Student: The target is a ParB/Sulfiredoxin domain-containing protein: MARPRRSSADMVDSATKAGTAIQKQDRAVEAQAQEEKAKPSSWPLEKILDRSSNTRDIQVEHVEELMESIAVLGLLEPLVTDNRGRLLAGAHRRAAIHLLKDIDTKAYRRHFPNELVPVRIMPFDAEQDPDLALQVEVSENEKRRDYTPSEVKSLAAQLKEAGYVDVKGRPPKSKKALRPALEIIIGKSIRTVRRYLNTETGKSVTDVRLSETELEITALRRLRSELVRWQRSSLEPGVQELTPMDKDVAKLIRRINRKLDSVEG

The starting binder is a nanobody: QVQLQESGGGLVQAGGSLRLSCAASGSTLSGNLVGWYRQAPGKLRELVAAILSSGIIIYADSVKGRFTISRDNAKNTVYLQMNSLKAEDTAVYYCNAAIKRDDDPDDYWGQGTQVTVSS

Modelled complex:
């Protein structure tokens, strides 16, 4: 049955407002449809293109934290691109992968063999529909993957093996705090992270999961991270000449890298 | 050998501007991670801005919107344009590059250039 039309001036104003609201809702519905049609794939890192060149949206501290977590866990949430590889979501994650490639090439190759990065490809061209691209970007930033408490505990265990510590407040100088890192990785509040970690699962801790080799690899990676951090955070002014300590630290980092390369062979 | 030479530091009034330069020799900066660090007295050295090998640019929150990093490949030089300077920006600024070469170290550092912002 056809809906009757109205012809008053009030109807024109109401139709304009309804039209604007319908257009906004239609774009949201179309963005949701694109999400449902998105396909998992792998793309070469160099082919994942930046749509936004505004560096004001990328924060060094977050990129550094993500890079360190990716070095341990890999990329847990795929990047989101259009059908030409243009980035729709995951700007901090993309920057973190590039930073990892620049400063820890072995971890980069281990997690991204053949330089292929996990992506979800939206089947549209973001240049031809920038409003839809914006709606997808907003939707992706609000709709994080929901992790189960069991998955969060598994991530926590992997981070603990890499040297993260579960402390309230400030961690010891040489260590990174577990729950703030999980907050960034999961995209949930620290209260939510705490709730997930405290959810009873009834698991026994008698399971020995790490071999002696895996424990050594974990310890070496932790040591390397602290040495690199020391190099970048030195309190001493002046870099005209490397001190004997600076040279020793650089050599030790290279030796650790070679050792890690031999075990991954 | 790879050498990084900073210039452009000095004394400037709050709200003023400076442009730092870092000229490289012995290797190209293009395609490598380059960045600016700073160290205030009694504080740890911190990253201020970087250009990744990919061309991605990142900034510390404390300088975002005020500082701009750029690179001139023809001059093999990276710049840090510093606007709206504050007393908190007073530090020694260091250029850094992570350059991969056979038998060379991963990181290279300049000598540093002093930036002093007076009230």

Where do they meet?

Tutor: The structures and outcomes here are all computed, so each verdict reflects a predicted interface rather than a measured affinity. Numbering is sequential along each chain and follows no antibody scheme.

In the binder's CDR2 loop, Leu52, Ser53, Ser54 and Ile56 face a target helix bearing Ala95, His98, Leu99 and Asp102, while binder Ile58 meets target Val60. The framework and CDR3 touch another patch around target Arg232.

Student: What does Leu52Met do in the binder?

Tutor: It is predicted to boost binding, and this candidate becomes the working design. Leucine rests against target His98 and Leu99; methionine keeps both and adds Ala95, probably because its unbranched chain reaches farther. Elsewhere, binder Lys64 gains a hydrogen bond to the backbone of target Ile58, and binder Asp104 meets target Lys106.

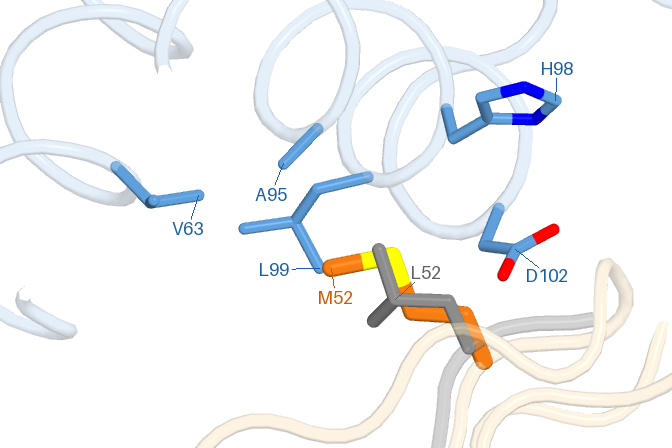
Leu52Met near target Ala95, His98 and Leu99, with the old side chain gray, the new one orange and target residues blue. Only one of the repeated predictions is pictured each time, with dashes for its possible hydrogen bonds; only those that persist from model to model count as bonds in the text.

Student: How about Ile58Val with Asp103Tyr?

Tutor: Predicted binding is essentially unchanged, so the working design stays. Valine touches target Val60 as isoleucine does. In CDR3, Asp103 makes a salt bridge to target Arg109 and a backbone hydrogen bond to target Thr105, whereas tyrosine finds no lasting partner. The contact with target Lys106 also goes, but new hydrogen bonds from binder Lys100 and Asp104 to target Thr105 may compensate.

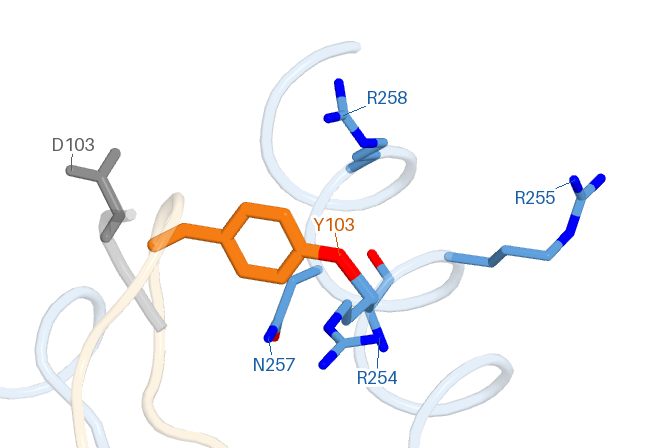
Asp103Tyr with target Arg254, Asn257 and Arg258, the old binder overlaid on the new pose.

Student: And Leu33Lys with Met52Leu?

Tutor: The calculation disfavors this pair. In CDR1, lysine retains leucine's contacts with target Leu99, Asp102 and Ile103, though it brings a charge beside two hydrophobic residues. Binder position 52 gives up its contact with target Ala95. That reversal could explain the decline, leaving lysine's own effect uncertain.

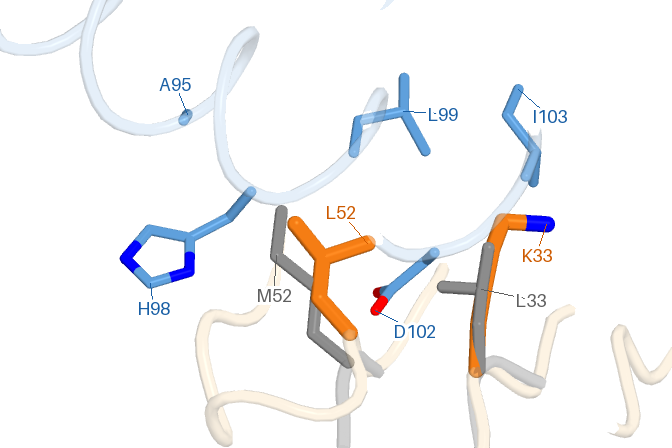
Met52Leu and Leu33Lys near target Ala95, Leu99 and Ile103, the old binder overlaid on the new pose.

Student: What happens with Pro105Ala?

Tutor: It is predicted to be tolerated, but offers no gain and is not kept. Both residues touch target Ile103, suggesting that CDR3 can do without the proline ring. The pose shifts, separating binder Asp61 from the like-charged target Glu61 and binder Asp104 from target Lys106; these effects may cancel.

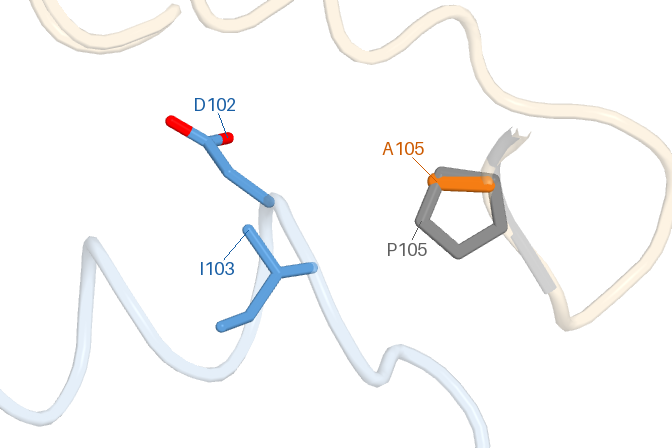
Pro105Ala beside target Asp102 and Ile103, the old binder overlaid on the new pose.

Student: What about Ser54Asn?

Tutor: Predicted binding is sharply reduced. Serine sits against target His98, and a larger side chain may fit poorly there. The candidate cannot be placed reliably, however, so its contacts are unknown.

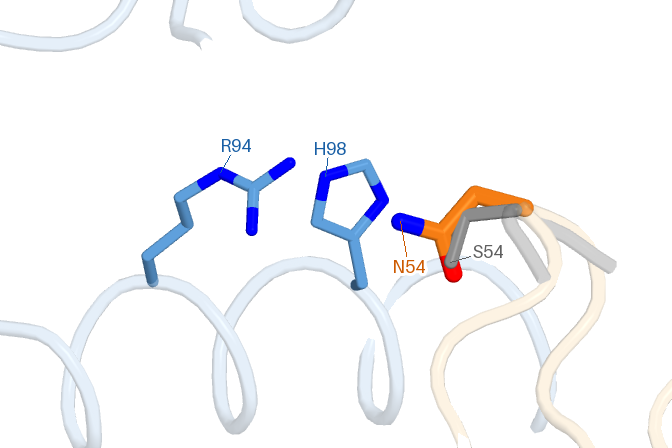
Ser54Asn near target Arg94 and His98, superimposed on the earlier design's pose.

Student: How do Leu33Ile and Ile58Thr fare together?

Tutor: They are predicted to destabilize the complex severely. Binder Leu33 lies against target Leu99, Asp102 and Ile103, and binder Ile58 against target Val60, but the new arrangement is too uncertain to read. Altered branching at 33 or added polarity at 58 could disturb this largely hydrophobic packing.

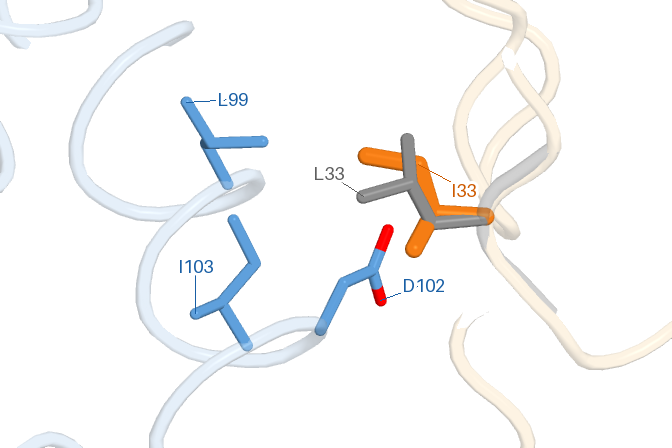
Leu33Ile near target Leu99, Asp102 and Ile103, superimposed on the earlier design's pose.

Student: And Met52Leu combined with Ser53Arg?

Tutor: This candidate is strongly disfavored by the calculation and yields no trustworthy pose. Binder Ser53 hydrogen-bonds to target Asp102 through both backbone and side chain. Arginine offers a complementary charge, but its bulk may spoil that close geometry. Losing methionine probably contributes too.

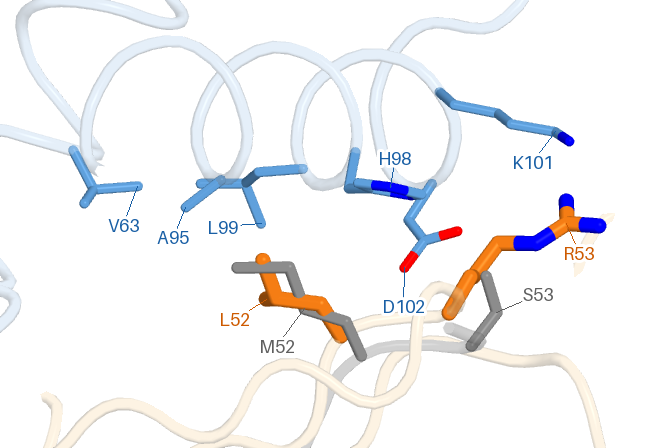
Met52Leu and Ser53Arg near target His98, Leu99 and Asp102, superimposed on the earlier design's pose.

Student: What do Asp104Asn and Asp106Trp do in CDR3?

Tutor: Together they are predicted to stabilize the complex, and both enter the working design. Position 104 trades its contact with target Lys106 for a hydrogen bond to target Asp261. Position 106, previously without a steady partner, now lies against target Arg254; tryptophan's broad ring generally suits arginine. Binder Tyr37 and Trp109 also gain contact with target Arg232, and binder Arg45 with target Ser233. Neither substitution can be credited alone.

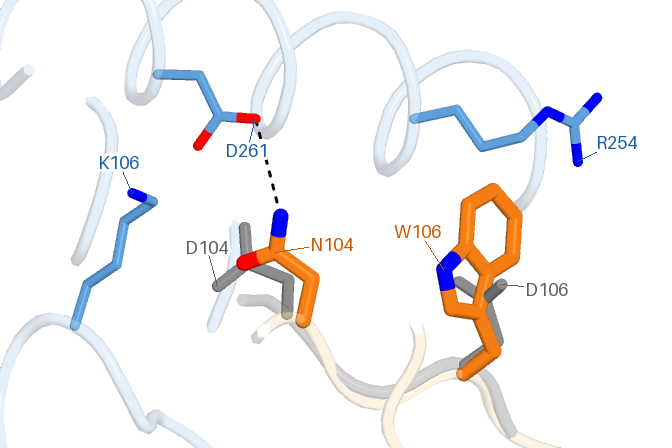
Asp104Asn and Asp106Trp with target Lys106, Arg254 and Asp261, the old binder overlaid on the new pose.

Student: How about Ile58Leu with Pro105Val?

Tutor: Predicted binding is improved, making this the working design. Leucine keeps target Val60 and also reaches Val63, while valine takes over proline's contact with target Ile103. Binder Tyr37 loses target Arg232. Fuller hydrophobic packing at 58 is a plausible explanation, although valine may also help.

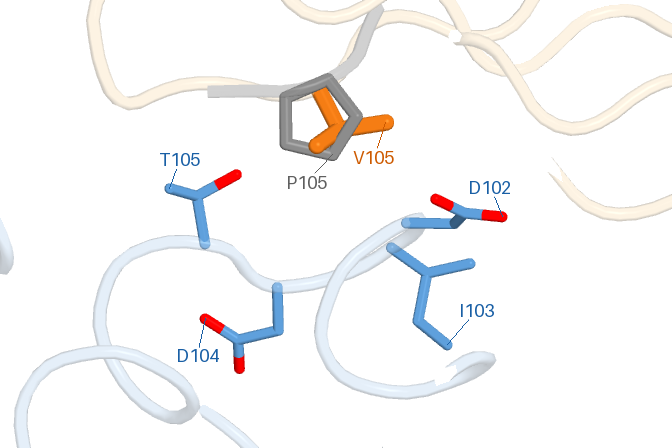
Pro105Val beside target Asp102, Ile103 and Thr105.

Student: What happens with Asn104Thr and Val105Tyr?

Tutor: They are predicted to diminish binding. Binder Asn104 touches target Asn257 in the working design, while threonine holds no consistent contact. Tyrosine keeps target Ile103, adds Asp102, and hydrogen-bonds to target Thr105 and the Lys101 backbone. The loss at 104, or the cost of accommodating a large ring, may outweigh those additions.

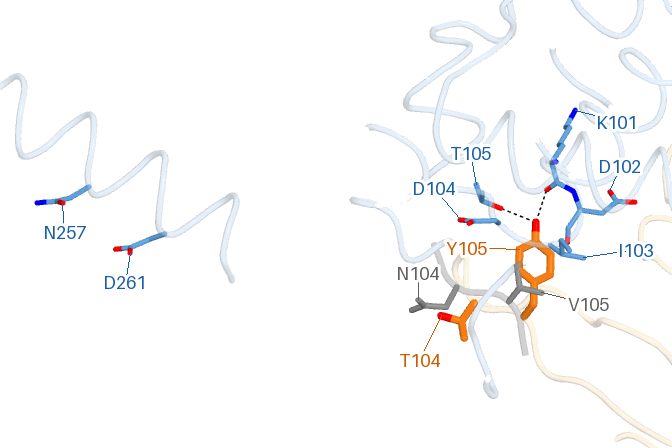
Val105Tyr and Asn104Thr with target Lys101, Ile103, Thr105 and Asn257.

Student: And Met52Tyr with Val105Ile?

Tutor: That combination is predicted to be damaging. Isoleucine touches target Ile103 as valine does, but tyrosine keeps only target His98 and Leu99, missing Ala95. Binder Leu33 also loses target Leu99, binder Ile56 loses Ala95, and the salt bridge to target Arg109 breaks, although binder Leu58 gains target Ile58. The ring may be displacing its neighbors, but its effect is not isolated.

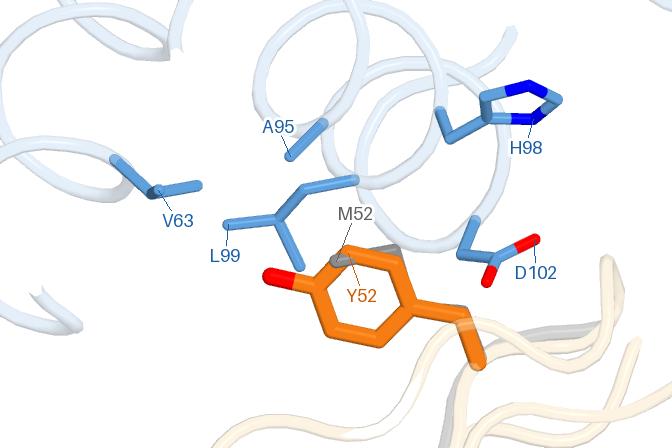
Met52Tyr near target Ala95, His98 and Leu99.

Student: What about Ser54Tyr with Tyr59Lys?

Tutor: Predicted binding is greatly reduced. Binder Tyr54 preserves serine's contact with target His98 and reaches target Glu46, hydrogen-bonding to its backbone. Position 59 only grazes target Val60 with either residue. Meanwhile, binder Leu33 loses target Leu99 and binder Leu58 loses Val60, suggesting that the new contacts come at the expense of hydrophobic packing.

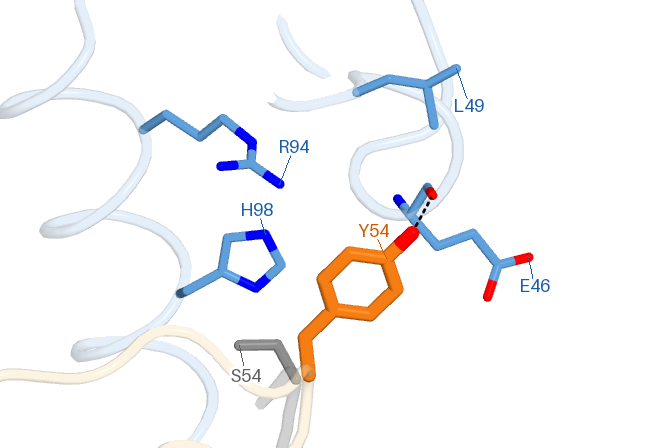
Ser54Tyr with target Glu46, Arg94 and His98.

Student: What do Met52Asn and Val105Asp do together?

Tutor: They are predicted to destabilize the complex drastically, leaving no dependable arrangement to inspect. In the working design, binder Met52 covers target Ala95, His98 and Leu99, and binder Val105 meets target Ile103. A short amide and a charged carboxylate are probably poor partners for these mostly nonpolar surfaces, though their effects cannot be separated.

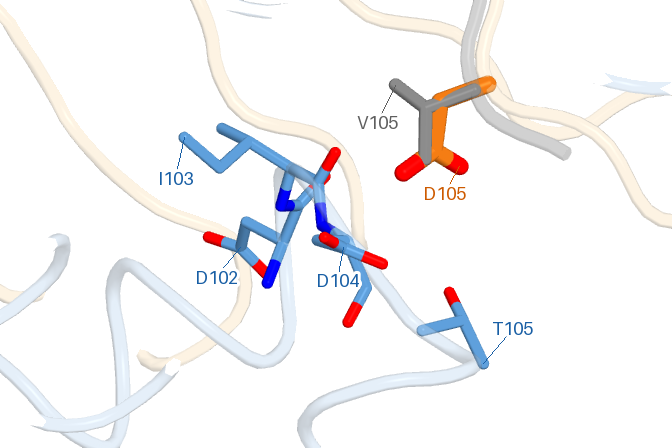
Val105Asp near target Asp102, Ile103 and Asp104, superimposed on the earlier design's pose.

Student: How does Ser54Asn fare in this working design?

Tutor: Here too, it is predicted to be highly damaging. This time the contacts can be read: asparagine stays against target His98 and adds a hydrogen bond to it. Binder Leu33 gains target Ile103, while binder Ile56 loses target Ala95. These modest changes do not explain so large a decline.

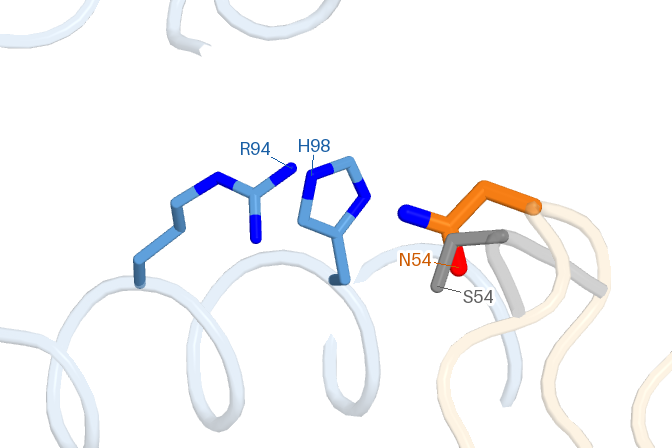
Ser54Asn beside target Arg94 and His98.

Student: Which design comes out best overall?

Tutor: The one carrying Leu52Met, Ile58Leu, Asp104Asn, Pro105Val and Asp106Trp. Its predicted binding is greatly improved over the start, and its interface is modelled with confidence. Its sequence is: QVQLQESGGGLVQAGGSLRLSCAASGSTLSGNLVGWYRQAPGKLRELVAAIMSSGIILYADSVKGRFTISRDNAKNTVYLQMNSLKAEDTAVYYCNAAIKRDDNVWDYWGQGTQVTVSS

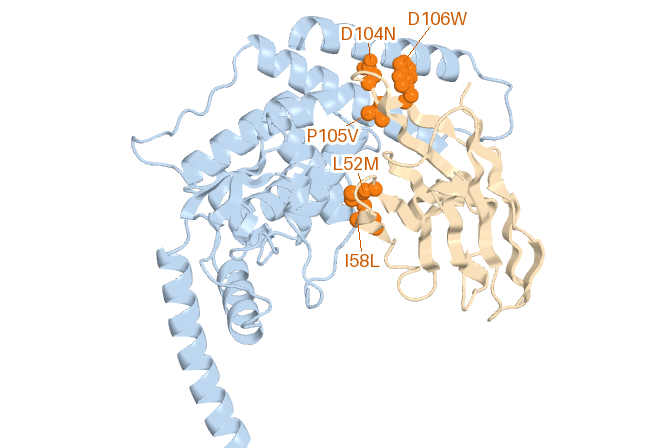
The final complex, with the target pale blue, the binder pale orange and the side chains that differ from the start as orange spheres.

Student: So what does this target want from a binder?

Tutor: The predictions favor aliphatic packing from CDR1 and CDR2: binder Met52, Leu33 and Ile56 against the target helix bearing Ala95, His98 and Leu99, and binder Leu58 against target Val60 and Val63. They also favor small serines at binder positions 53 and 54, beside target Asp102 and His98.

In CDR3, the preferred combination is a polar Asn104 near target Asn257, a compact, nonpolar Val105 on target Ile103, and an aromatic Trp106 on target Arg254. Salt bridges join binder Lys64, Lys100, Asp103 and Asp107 to target Asp57, Asp102, Arg109 and Arg232, respectively, though the one to Arg109 appears replaceable.

The clearest predicted liability is a larger side chain at binder position 54. The paired substitutions also suggest avoiding bulk at 53, aromatic rings at 52 or 105, and polar or charged residues at the hydrophobic positions. An added hydrogen bond does not by itself assure better predicted binding.